The binder covers a patch of strands and adjoining loops on 5-hydroxyisourate hydrolase from Vibrio. Leucines give this surface a hydrophobic component, while histidines, serines, tyrosines and exposed backbone offer hydrogen bonds. Every structure and binding effect described here is predicted by computation, not measured.

Target sequence: MPTISCHVLDTAQGLPAPNIDVSLFVLGQQQPIATGITDIDGRVVLDTSNQSIESNTLQLRFYTADYCLAQYKSAFYPFVDVHFTVDPEQRYHIPLLLSPYAYSTYRGS

Starting minibinder, 87 residues: NESEKSVLELVLQRFKALIKLFEYLIKQYESKEELVIIYNILIEIYNIEIKPLMEQGMSEEEIELVEEIDEEVMEYLDELVEEAMEQ

Here is the predicted structure of the unmutated complex.
Amino acid sequence: MPTISCHVLDTAQGLPAPNIDVSLFVLGQQQPIATGITDIDGRVVLDTSNQSIESNTLQLRFYTADYCLAQYKSAFYPFVDVHFTVDPEQRYHIPLLLSPYAYSTYRGS
Amino acid sequence: NESEKSVLELVLQRFKALIKLFEYLIKQYESKEELVIIYNILIEIYNIEIKPLMEQGMSEEEIELVEEIDEEVMEYLDELVEEAMEQ
């Protein structure tokens, strides 16, 4: 079971982004295999311990709409989807650097 | 113009956000390679957000001030990265 963690950062305000819902999916499945909410430091860990993952492709969905409306007065990015491949028993850290009209993501550590 | 803030104030606010976020991230991330990646991403975002604001209505004096601040900010951030990489 891979370990998936996220860190959402508001680059326009220079702060971590708390209270963002995040869902983890196996590619092609409609139901998430894990969900969480970013904490005060903008961090969340998606708990996959109760799941059997047969696919090598996962998708994160960051539900950014409410945060963007509150902080930017608009939600150009109502959600952000990130697809990535995994190996079993590996750790994956996926930061999201978010601003009103841009975002970046990369594989962290 | 109906802006609540001048263009210069918006530019300065973006510099403050960049510094604040990077100071936070240096305390959070231990990988030197990852800090360099983050640094480059933040600089790119800054350029995308700031350059259009400067083009839209800053005086020559305001542009000169911003350029001086930009140099000081980039030197400061470079020092922070170097210090983190030495640890």

The binder's first helix lies along target residues H7 to P16 and reaches the target's D41 and R43. Its second helix mainly covers the target from L97 to S109. Each mutant is compared with the parent sequence, meaning the best design so far, and every swap is in the binder.

## Mutant 1: E34S

E34S is predicted to be harmful. In helix 2, E34 hydrogen-bonds to target Y106 and to both the side chain and backbone of target S109, while resting against Y106 and G108. Serine seems too short for this job and only grazes Y106 and S109. The binder's Y24 and Y29 also lose their hydrogen bonds to target H7.

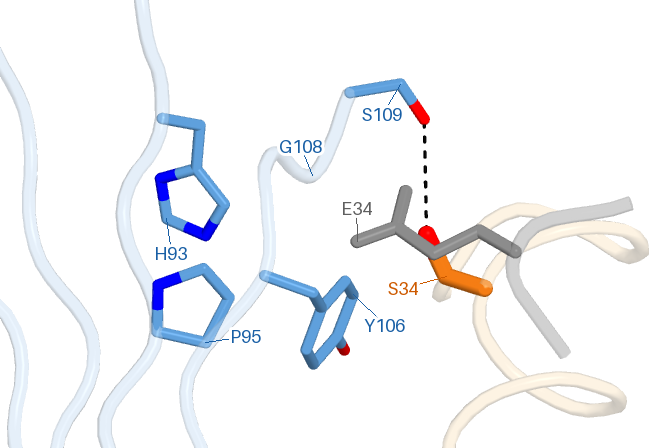
E34S, with the old side chain gray, the new one orange, and target H93, P95, Y106, G108 and S109 blue. Only one of the repeated predictions is pictured each time, with dashes for its possible hydrogen bonds; only those that persist from model to model count as bonds in the text.

## Mutant 2: R14P

The R14P mutant is a poorer predicted binder. R14, in helix 1, leans on target A12, whereas proline makes no lasting contact. Proline also lacks a backbone amide hydrogen and may disturb the helix. New packing of binder E49 against target P100 and Y101 does not make up the difference.

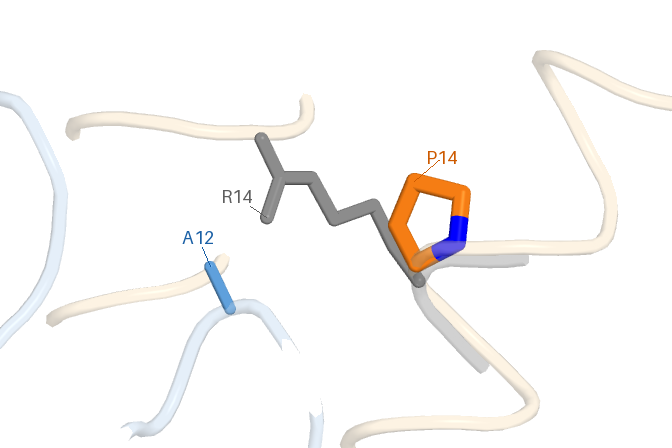
R14P beside target A12.

## Mutant 3: E34K

E34K is predicted to destabilize the complex severely. The binder can no longer be placed reliably, so lysine's contacts are unknown. A plausible cause is that its positive amine cannot accept the hydrogen bonds that glutamate receives from target Y106 and S109.

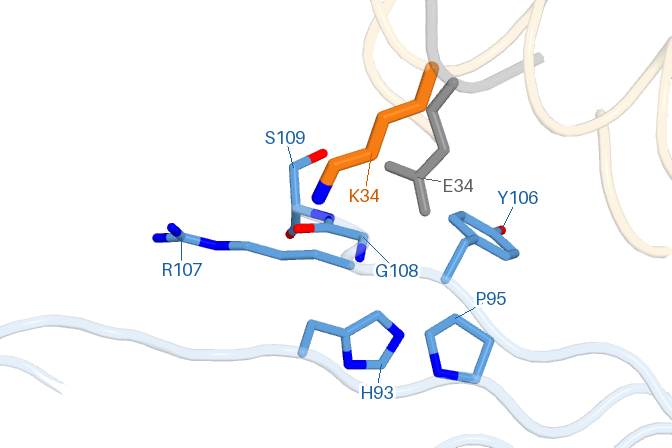
E34K laid onto the parent's pose, near target Y106, R107, G108 and S109.

## Mutant 4: R14E

With R14E, the modelled interface deteriorates. Glutamate only brushes target A12, where arginine packs. The shorter reach or the reversed charge could be responsible, although arginine shows no salt bridge to the target.

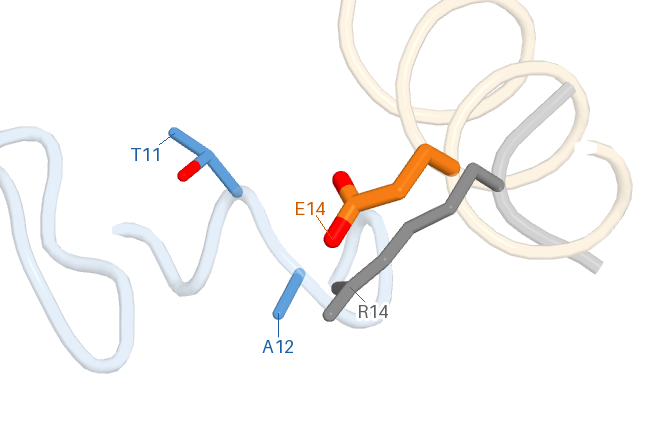
R14E near target T11 and A12.

## Mutant 5: E34D

E34D is predicted to be harmless but brings no gain, so it is not kept. Aspartate holds the hydrogen bonds to the side chain and backbone of target S109, giving up Y106 and G108. Binder Y24 and Y29 lose their bonds to target H7, while binder E30 gains a salt bridge with target R43. Serine suffers the same H7 losses and fares worse, which suggests that the retained carboxylate, the new salt bridge or both compensate.

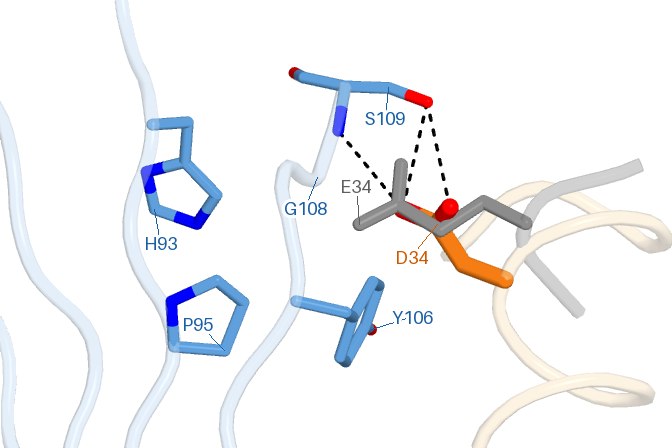
E34D with target Y106, G108 and S109.

## Mutant 6: L21M

L21M leaves predicted binding about the same. In helix 1, leucine sits against target L9, T11 and G14. Methionine keeps L9 and G14 and trades T11 for L15, while binder R14 slips off target A12. A flexible hydrophobic chain appears to be an adequate substitute, but the parent sequence retains leucine.

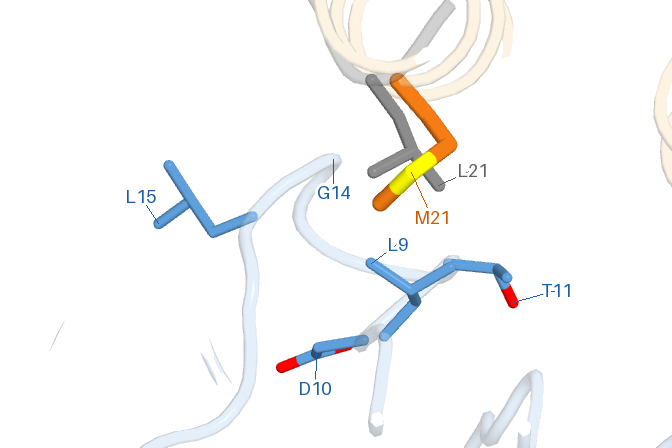
L21M among target L9, T11, G14 and L15.

## Mutant 7: E34L

The E34L mutant is predicted to bind far worse, and no trustworthy arrangement of the complex emerges. Leucine has no polar group on its side chain, so it probably leaves target Y106 and S109 without the hydrogen-bond partner that glutamate supplies.

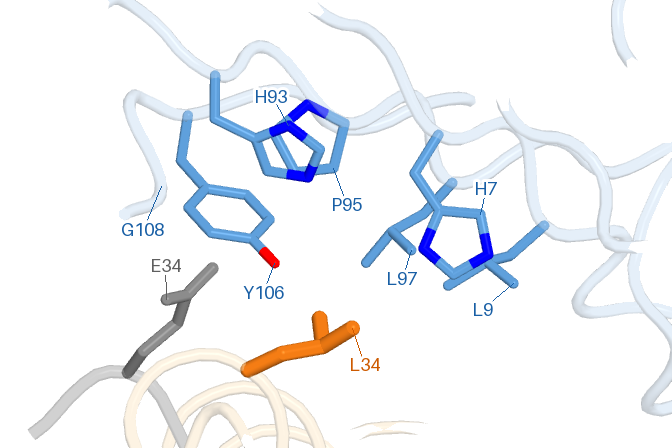
E34L with target H93, P95, L97, Y106 and G108.

## Mutant 8: Y24H

Y24H is predicted to be neutral and is not carried forward. Tyrosine, in helix 1, packs against target H7 and P16 and hydrogen-bonds to H7 and the backbone of target D41. Histidine instead lies against target L9 and P16, and the binder shifts. Among the changes, binder E34 loses its bond to target Y106, while binder Q28 finds the backbone of target S109 and binder L25 meets target L97. Gains and losses may roughly cancel.

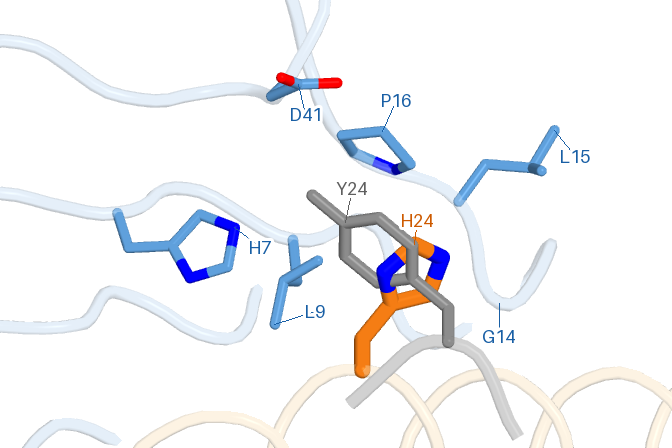
Y24H near target H7, L9, P16 and D41.

## Mutant 9: I41S

I41S is predicted to be helpful, and this mutant becomes the parent sequence. Isoleucine, in helix 2, presses on target L97, S104 and Y106, whereas serine only skims L97 and S104. One turn along, binder I45 leaves target T11 and gains target A102. Reduced contact does not itself explain an improvement, but a small polar residue may let the helix settle more comfortably beside the hydroxyl of S104.

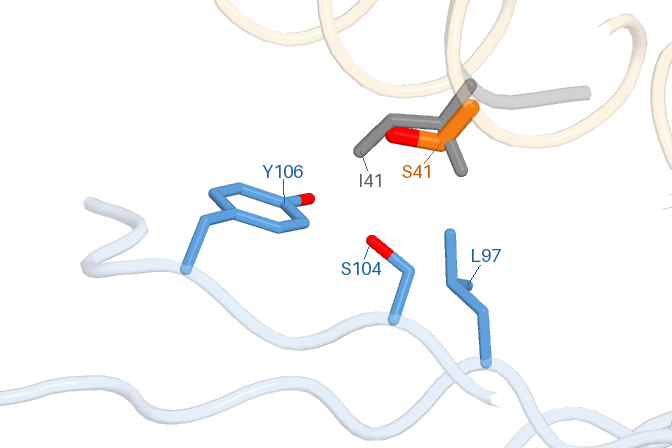
I41S facing target L97, S104 and Y106.

## Mutant 10: Q56K

Adding Q56K makes no appreciable difference to predicted binding. Neither glutamine nor lysine has a persistent target contact from this part of helix 2, which probably explains why the added charge matters little. The parent sequence keeps Q56.

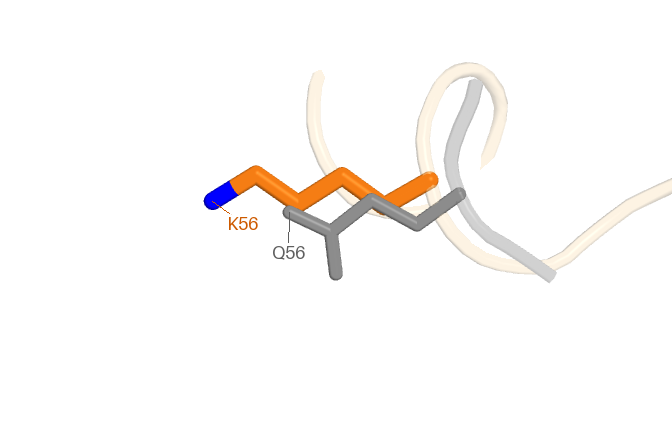
Q56K, with no target residue close enough to be drawn.

## Mutant 11: A17I

The modelled interface deteriorates sharply with A17I. Alanine, in helix 1, fits against target Q13, and isoleucine touches target A12 as well. However, binder R14, K20 and L21 lose their packing on target A12, L15 and L9, respectively. The branched side chain probably acts as a wedge, gaining a contact at its neighbours' expense.

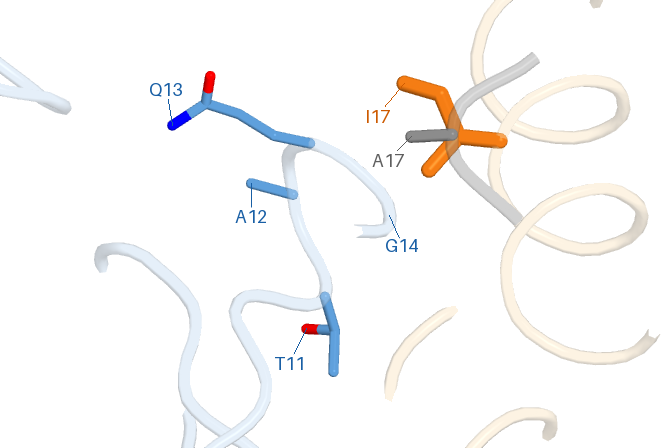
A17I against target T11, A12, Q13 and G14.

## Mutant 12: R14L

R14L gives a much poorer predicted binder, whose position on the target is uncertain. Arginine's packing on target A12 might look like a job for any hydrophobic chain. Yet leucine, like proline and glutamate, falls short, suggesting that arginine's length or positive charge matters in a way the contacts do not reveal.

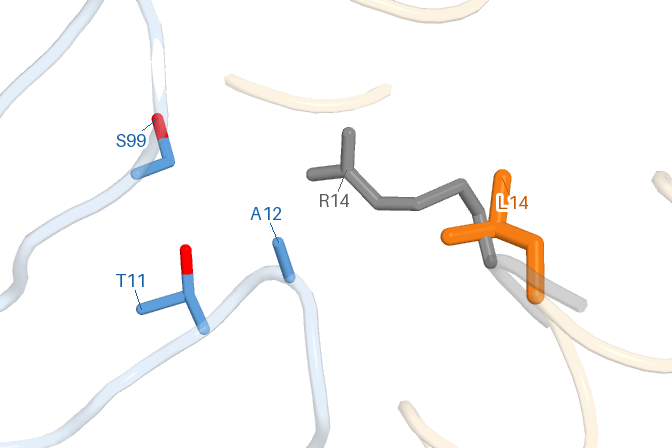
R14L laid onto the parent's pose, near target T11, A12 and S99.

## Mutant 13: E49V

E49V is predicted to be very harmful. From helix 2, glutamate hydrogen-bonds to target S99 and the backbone of target Y101, and also packs against Y101. Valine holds no stable contact, and binder I45 loses target A102. A short nonpolar side chain apparently cannot tether this end of the interface.

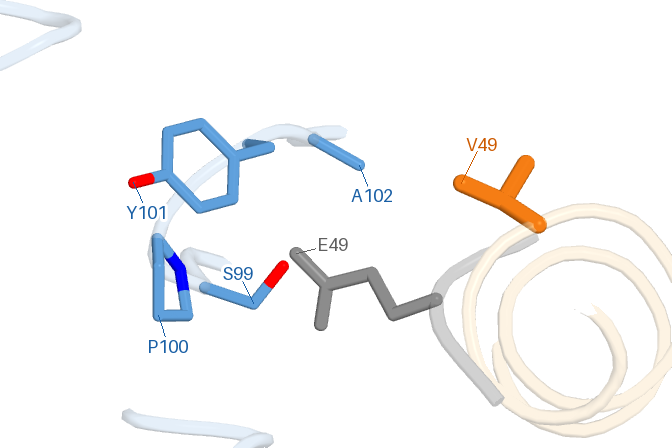
E49V beside target S99, P100, Y101 and A102.

## Mutant 14: L21R

L21R is predicted to destabilize the complex greatly, leaving no dependable binding arrangement. In the parent sequence, leucine nestles among target L9, T11, G14 and L15. Since methionine is tolerated, the likely problem is forcing a bulky charged group into a largely nonpolar site.

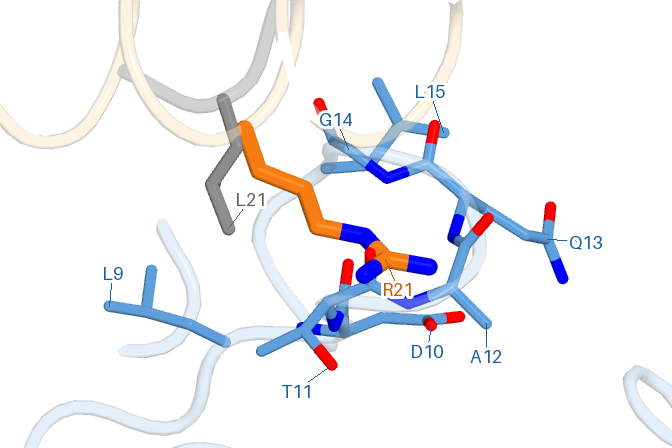
L21R laid onto the parent's pose, among target L9, T11, G14 and L15.

## Mutant 15: Q28F

With Q28F, the design is predicted to bind far worse. Glutamine, in helix 1, hydrogen-bonds to target R43. Phenylalanine has no equivalent acceptor and scarcely meets the arginine, and binder L21 also loses target L15. The polar partnership seems more valuable here than added hydrophobic surface.

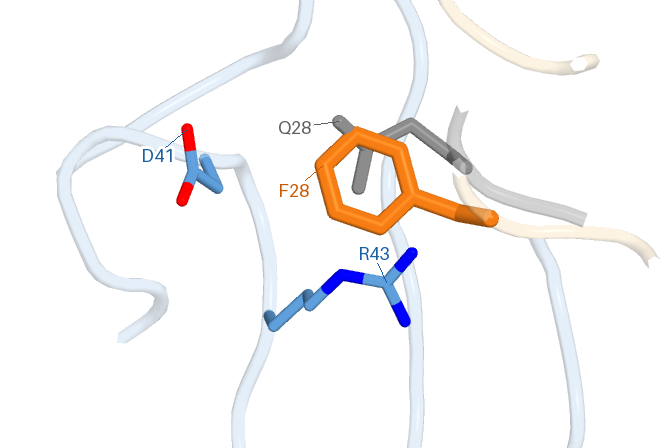
Q28F near target D41 and R43.

## Mutant 16: I45Y

I45Y is predicted to do substantial harm. In the current parent sequence, isoleucine in helix 2 contacts target L97 and A102. Tyrosine reaches target A12 and S99 instead, and binder E34 loses its hydrogen bond to target Y106. The large ring may displace the helix enough to disturb a contact several turns away.

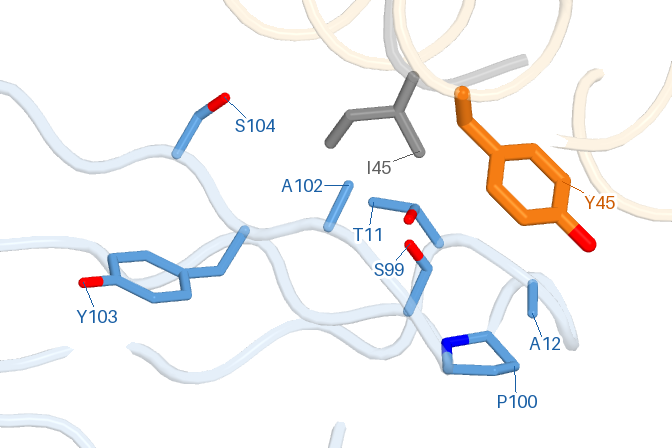
I45Y among target T11, A12, S99, A102 and S104.

## Mutant 17: E34I

The E34I mutant is a far poorer predicted binder. Isoleucine preserves packing against target Y106 and G108 but makes none of glutamate's hydrogen bonds. Binder Y29 also loses target H7, and binder L21 loses target L15. Of the replacements tried here, only aspartate is tolerated, which points to the carboxylate as the important feature.

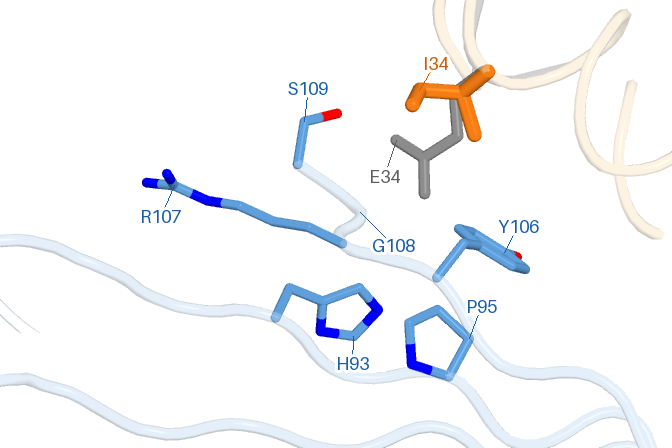
E34I next to target Y106, R107, G108 and S109.

## Mutant 18: Y24F

Y24F is predicted to be harmless, with no advantage that would change the parent sequence. Phenylalanine stays against target P16 but loses tyrosine's packing on target H7 and its hydrogen bonds to target H7 and D41. Together with Y24H, this suggests that those bonds are dispensable when a ring still covers P16.

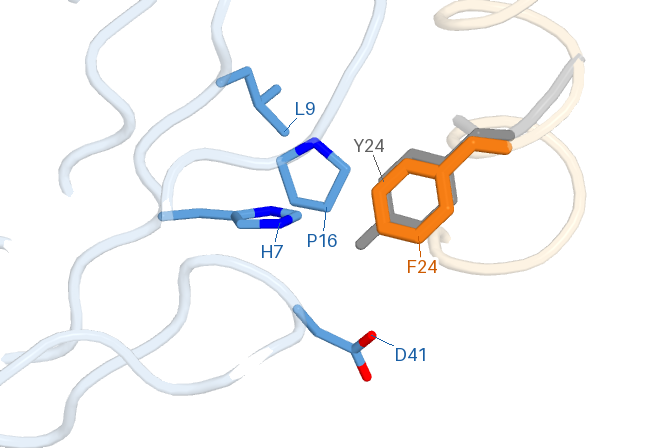
Y24F with target H7, L9, P16 and D41.

## Mutant 19: L18N

The modelled interface improves with L18N, and the swap is kept. Leucine at this helix 1 position has no sustained target contact, and asparagine only just reaches target T11. So faint a contact does not explain the gain, which may come indirectly from how the helices sit.

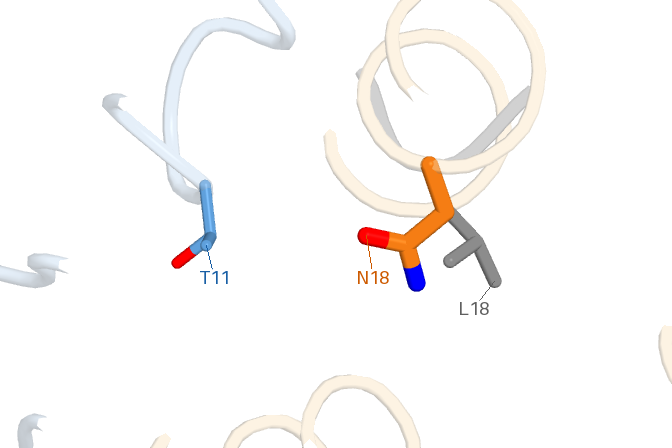
L18N beside target T11.

## The resulting design

The best design overall carries L18N+I41S and is predicted to bind far better than the start.

Final sequence: NESEKSVLELVLQRFKANIKLFEYLIKQYESKEELVIIYNSLIEIYNIEIKPLMEQGMSEEEIELVEEIDEEVMEYLDELVEEAMEQ

In its modelled complex, binder S41 hydrogen-bonds to target S104, binder I45 contacts target T11 and A102, and binder I48 also rests on A102.

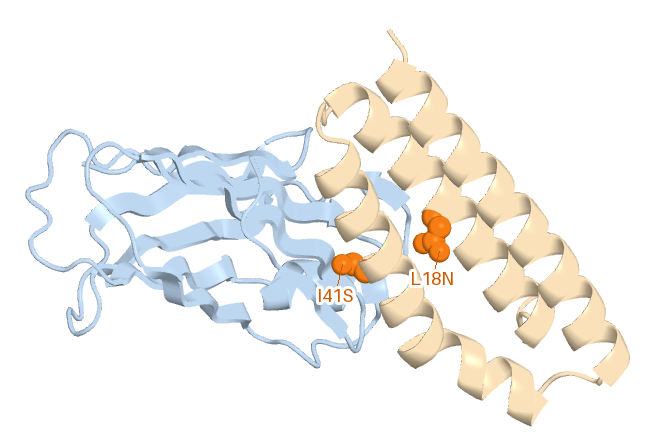
The whole final complex, with the target pale blue, the binder pale orange, and the side chains changed by L18N+I41S as orange spheres.

## What this target wants

Along binder helix 2, the predictions favor polar anchors at both ends of the contact: a carboxylate at 34 for target S109, and glutamate at 49 for target S99 and Y101. Between them, they prefer serine to isoleucine at 41, opposite target S104, and isoleucine to tyrosine at 45.

Along binder helix 1, they favor arginine at 14, a small alanine at 17, asparagine over leucine at 18, leucine or methionine at 21 against target L9, and glutamine at 28 for target R43. Position 24 accepts each of the rings tried against target P16.

The changes they disfavor are hydrophobic replacements at binder positions 14, 28, 34 and 49, extra bulk at 17 and 45, positive charge at 21 and 34, serine at 34, and proline or glutamate at 14.